Review of a minibinder against an Oleiphilus UPF0033 domain-containing protein

Target sequence: MQFDYLVDASGEACPMPLLKAKQQLNKMSAGECVKVIATDKGSVRDFASFIALTAHELIESSEEDLESSRFVYYIIKR

Starting binder, 75 residues: SRERTKRRNARLVEEKKRRAAEARRLAEAGDVEGAMEVIGRSYHFFLSQGVPTRDAVLFVDVAVDEVVALARAQQ

The site was a mostly helical patch of the target, with hydrophobic L18, L19, F50 and L53, polar or charged K22, Q23, N26, R45, D46 and S49, and a loop bearing C14 and P15. The binder's second helix faced P15, L19, Q23 and D46, while its third ran from R45 across the hydrophobic residues to K22 and N26.

Nothing here was measured: all structures and binding effects were computational predictions. Each mutant carried one binder mutation and was compared with the incumbent, the best design up to that point.

1. The binder bearing G40H was predicted to engage the target far less tightly than the incumbent, the starting design. G40, in the second helix, had only grazed the target's P15 and L19, and the mutant could not be placed reliably. The glycine probably allowed a close approach that left no room for a ring.

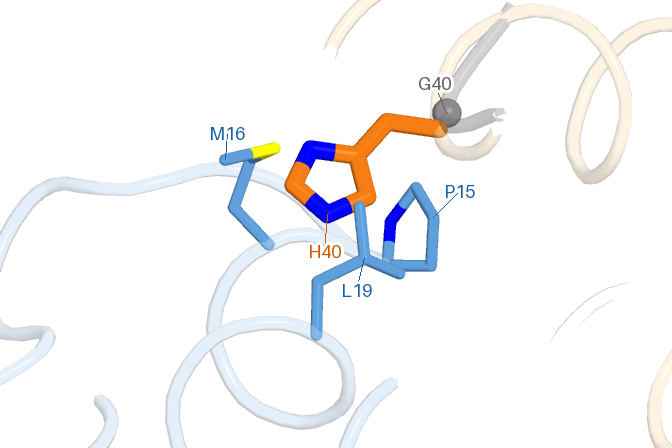
G40H laid onto the earlier design's pose near target P15, M16 and L19, with the old side chain gray, the new one orange and target residues blue. Throughout, dashed lines are the polar contacts of just the one model drawn; only those that persist from model to model count as bonds in the text.

2. Computed binding strength for V64T was lower than for the incumbent. V64, in the third helix, had rested against the target's K22; threonine kept that contact and added L19, while the target's L53 traded binder V57 for L58. These shifts did not explain the loss, though a hydroxyl may have suited the hydrocarbon part of K22 less well than a methyl.

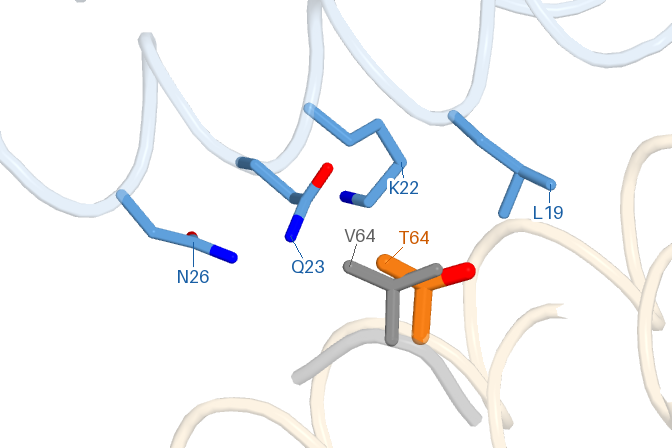
V64T beside target L19, K22, Q23 and N26.

3. With R72K, the modelled complex was about as stable as before. R72, late in the third helix, had hydrogen-bonded to the backbone of the target's N26, whereas lysine found no lasting partner. That peripheral bond apparently contributed little, and the incumbent stayed.

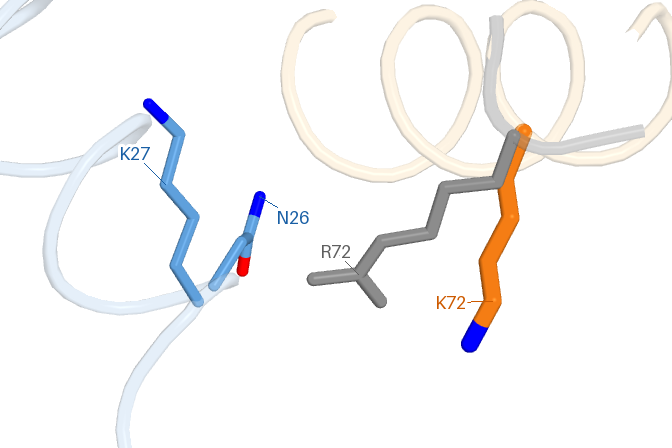
R72K beside target N26 and K27.

4. For V57A, predicted affinity fell sharply. V57, in the third helix, had nestled among the target's L18, S49, F50 and L53, and the alanine mutant had no dependable binding position. Removing two methyl groups probably left this largely hydrophobic hollow underfilled.

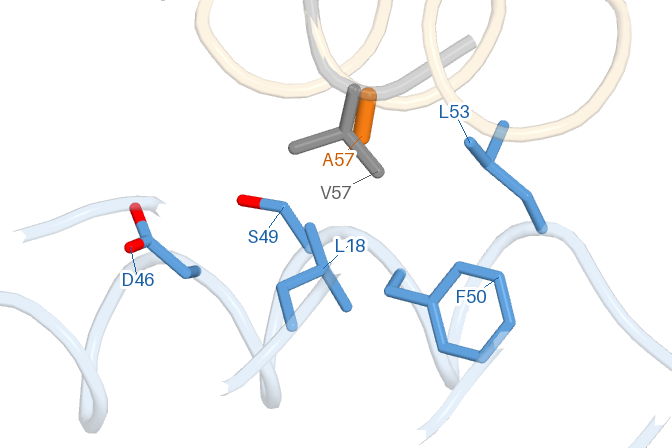
V57A among target L18, D46, S49, F50 and L53.

5. The binder bearing H44F was expected to hold the target less tightly than the incumbent. H44, in the second helix, had lain against the target's P15 and hydrogen-bonded to the backbone of C14. Phenylalanine touched both residues but could not form the bond, which suggested that this loop edge preferred a polar partner.

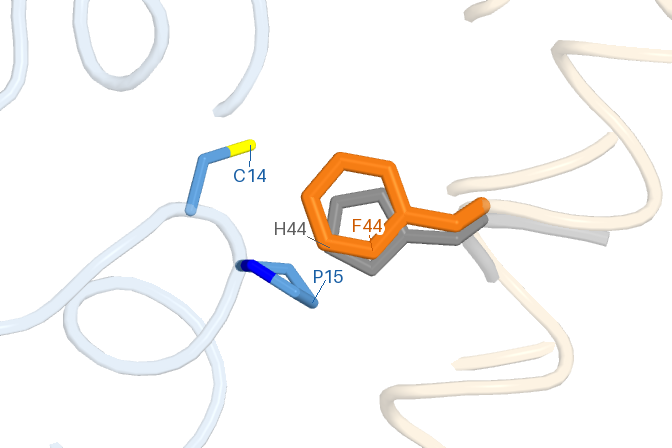
H44F beside target C14 and P15.

6. Predicted binding strength for L47F seemed level with the incumbent's. Leucine and phenylalanine alike only brushed the target's R45 from the second helix, so the larger ring apparently found little to bury. A new contact between binder V60 and target L18 brought no evident benefit, and the mutation was not kept.

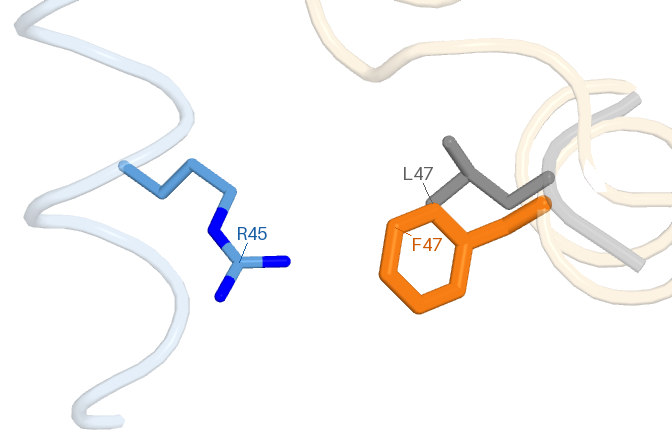
L47F beside target R45.

7. With I39Y, the complex was predicted to be much less stable. I39, in the second helix, had leaned on the target's L19, and the tyrosine mutant gave no trustworthy arrangement of the two proteins. A long, rigid ring with a polar tip probably fitted poorly where a compact aliphatic group had been.

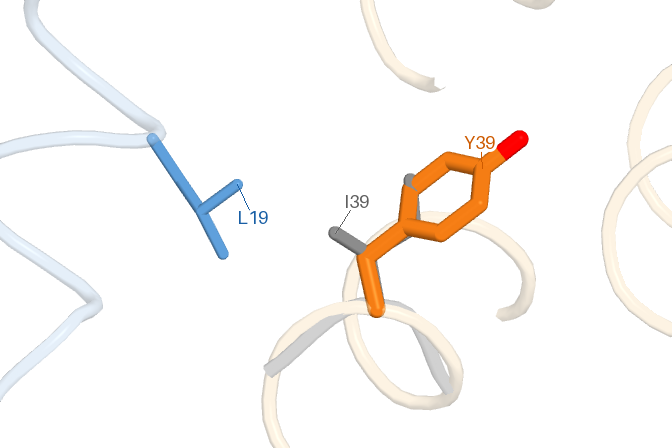
I39Y beside target L19.

8. For T53K, computed affinity stayed roughly level. T53, in the third helix, had touched the target's R45; lysine instead formed a salt bridge with D46, and neighbouring contacts rearranged. The cost of desolvating the charges, or the nearby positive R45, may have offset the new pair. The incumbent was retained.

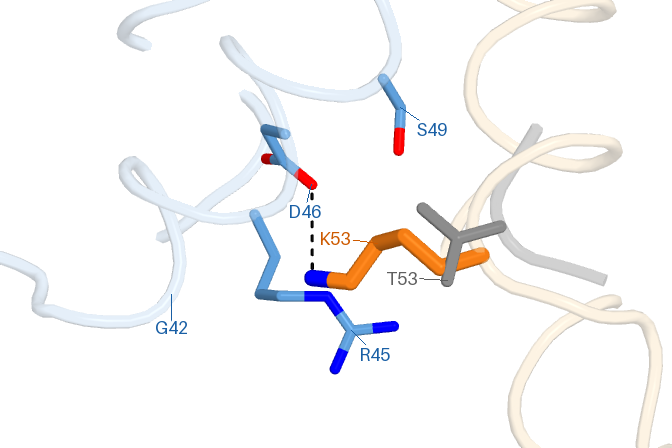
T53K near target G42, R45, D46 and S49.

9. The binder bearing V68D was predicted to engage the target more tightly, and became the incumbent. V68, in the third helix, had simply rested on the target's N26, whereas aspartate hydrogen-bonded to it. Giving that amide a polar partner plausibly accounted for the gain. Binder V64 also reached target L19, while binder R72 lost its bond to N26 and Y43 no longer lay snugly against target D46.

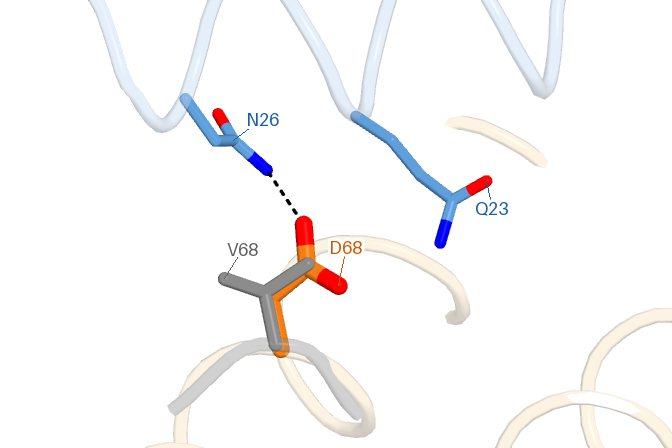
V68D beside target Q23 and N26.

10. Modelled binding strength for V64T, now on the V68D background, was lower than for the incumbent. Valine had touched the target's L19 and K22, and threonine kept only K22. Because mutant 2 had gained L19 and still fared worse, added polarity was a more consistent explanation than that particular contact.

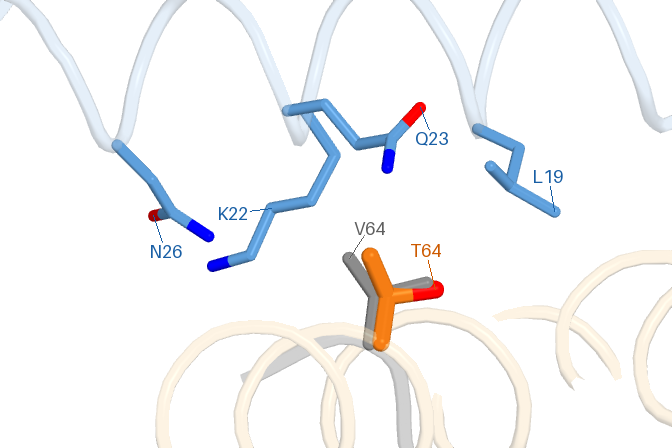
V64T on the V68D background, beside target L19, K22, Q23 and N26.

11. With I39H, the computed complex was less stable. Histidine gave up the isoleucine's contact with the target's L19 and made no steady replacement. New contacts from binder V60 to target L18 and binder V64 to target Q23 did not compensate. Like tyrosine, this polar ring seemed a poor neighbour for a leucine, though the penalty was smaller.

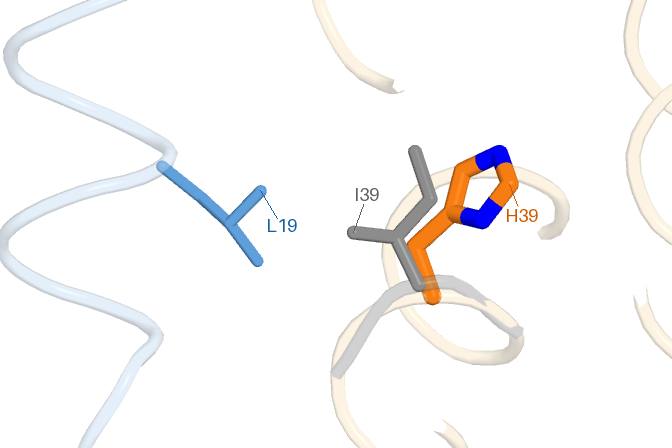
I39H beside target L19.

12. For V57E, predicted affinity dropped steeply. The incumbent's valine sat against the target's L18, S49 and F50, and with glutamate no binding mode could be assigned with confidence. Burying a carboxylate there, close to the target's acidic D46, was probably costly. Together with V57A, this pointed to a need for both bulk and hydrophobicity.

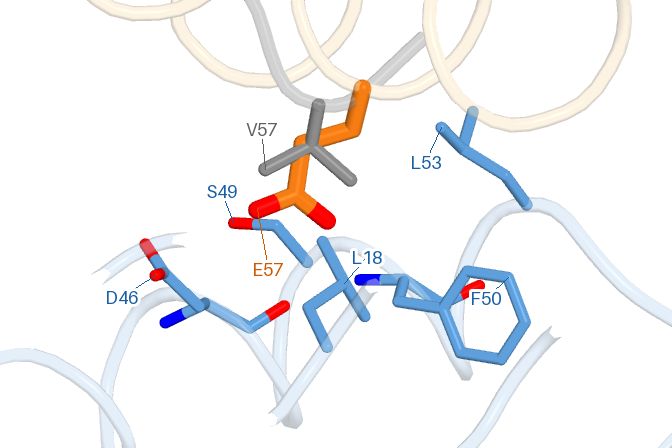
V57E among target L18, D46, S49, F50 and L53.

13. The binder bearing D68E was expected to engage the target about as tightly as the incumbent. Glutamate preserved the hydrogen bond to the target's N26 and also lay against Q23, while binder V60 lost touch with target L19. The polar head seemed to matter more than its reach, and aspartate was retained.

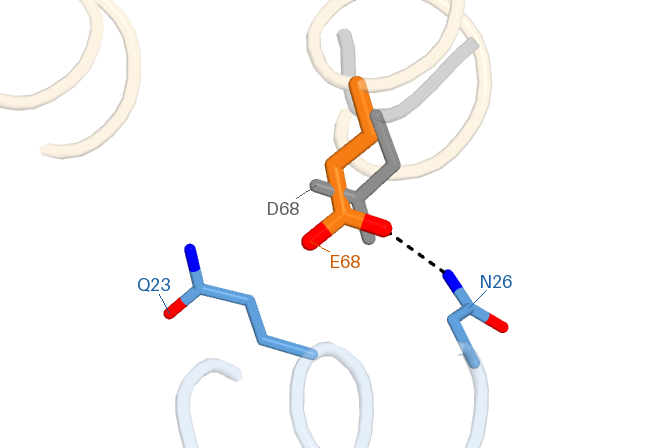
D68E beside target Q23 and N26.

14. Predicted binding strength for I39L was higher, and this mutant, which also carried V68D, became the incumbent. Leucine only skimmed the target's L19, where isoleucine had made firm contact. Binder Y43 settled back against target D46, and binder V64 lost L19. The contacts did not clearly explain the gain; leucine's greater helix propensity or different branching may have helped the second helix sit well.

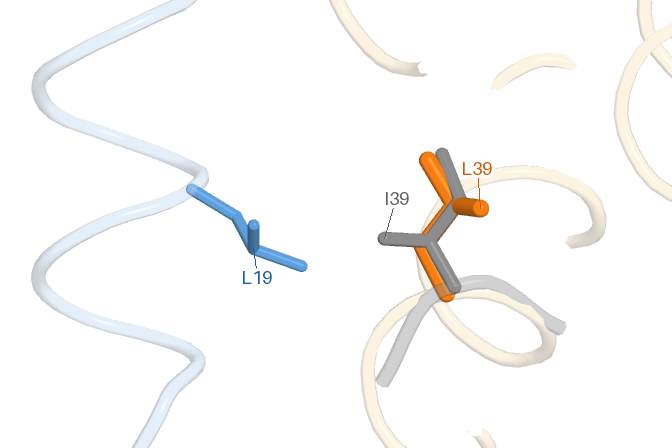
I39L beside target L19.

15. With V64T added to V68D and I39L, the modelled complex was about as stable as before. Valine and threonine each contacted the target's K22, and nothing else changed. Any cost of the hydroxyl evidently depended on the background, for reasons the contacts did not reveal. Valine stayed.

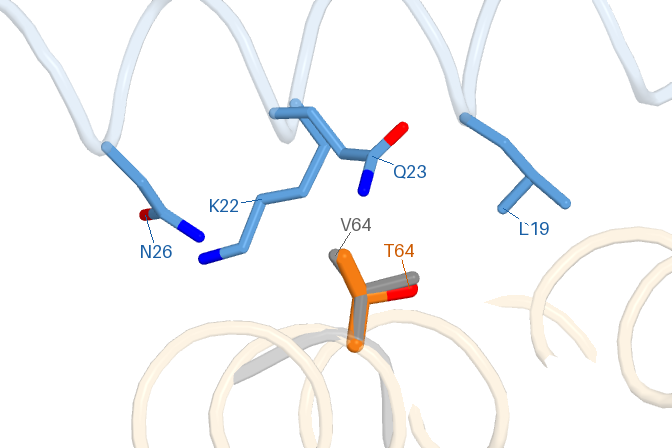
V64T on the V68D and I39L background, beside target L19, K22, Q23 and N26.

16. For M36K, computed affinity fell a long way. M36, in the second helix, had covered the target's L19 and Q23. Lysine hydrogen-bonded to Q23 and touched M16 but left L19, and binder V57 lost target L53. Added contacts from binder D61 to target K22 and binder V64 to target L19 did not rescue it. Replacing nonpolar cover for L19 with a charge probably cost more than the hydrogen bond returned.

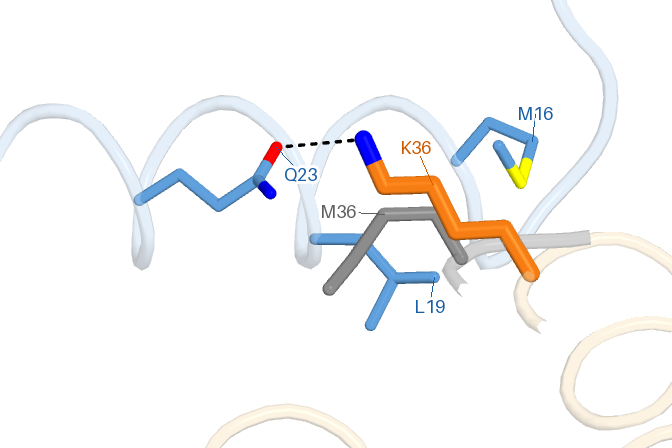
M36K beside target M16, L19 and Q23.

The best design was mutant 14, carrying I39L and V68D. It was predicted to bind far better than the starting design, and its interface was modelled with confidence.

Final sequence: SRERTKRRNARLVEEKKRRAAEARRLAEAGDVEGAMEVLGRSYHFFLSQGVPTRDAVLFVDVAVDEVDALARAQQ

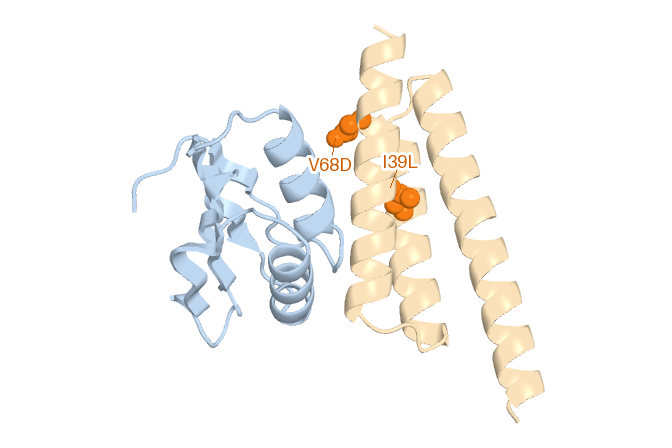
The whole final complex, with the target pale blue, the binder pale orange and the side chains that differ from the start shown as orange spheres.

The predictions favored a hydrophobic centre with close limits on size. Binder V57 filled the hollow formed by the target's L18, S49, F50 and L53, and tolerated neither alanine nor glutamate. The target's L19 was best served by nonpolar, non-aromatic neighbours: methionine at binder position 36 and leucine at 39, with V60 alongside. Glycine at 40 was far preferable to histidine, and valine at 64, against the target's K22, matched or beat threonine on every background.

Around that centre, the predictions favored polar partners for polar groups. An acid at binder position 68 suited the target's N26, with aspartate and glutamate comparable, and the final D68 hydrogen-bonded to Q23 as well. Binder D61 and D65 formed salt bridges with target K22, D65 also bonded to N26, and Y43 lay against target P15 and D46 while hydrogen-bonding to the latter; these binder residues were never varied, so their importance was only inferred. Histidine was preferred to phenylalanine at 44, although it made no steady contact in the final model. The substitutions tried at 47, 53 and 72 made little difference. The changes to avoid were rings at 39 or 40, a charge at 36 or 57, and a smaller side chain at 57.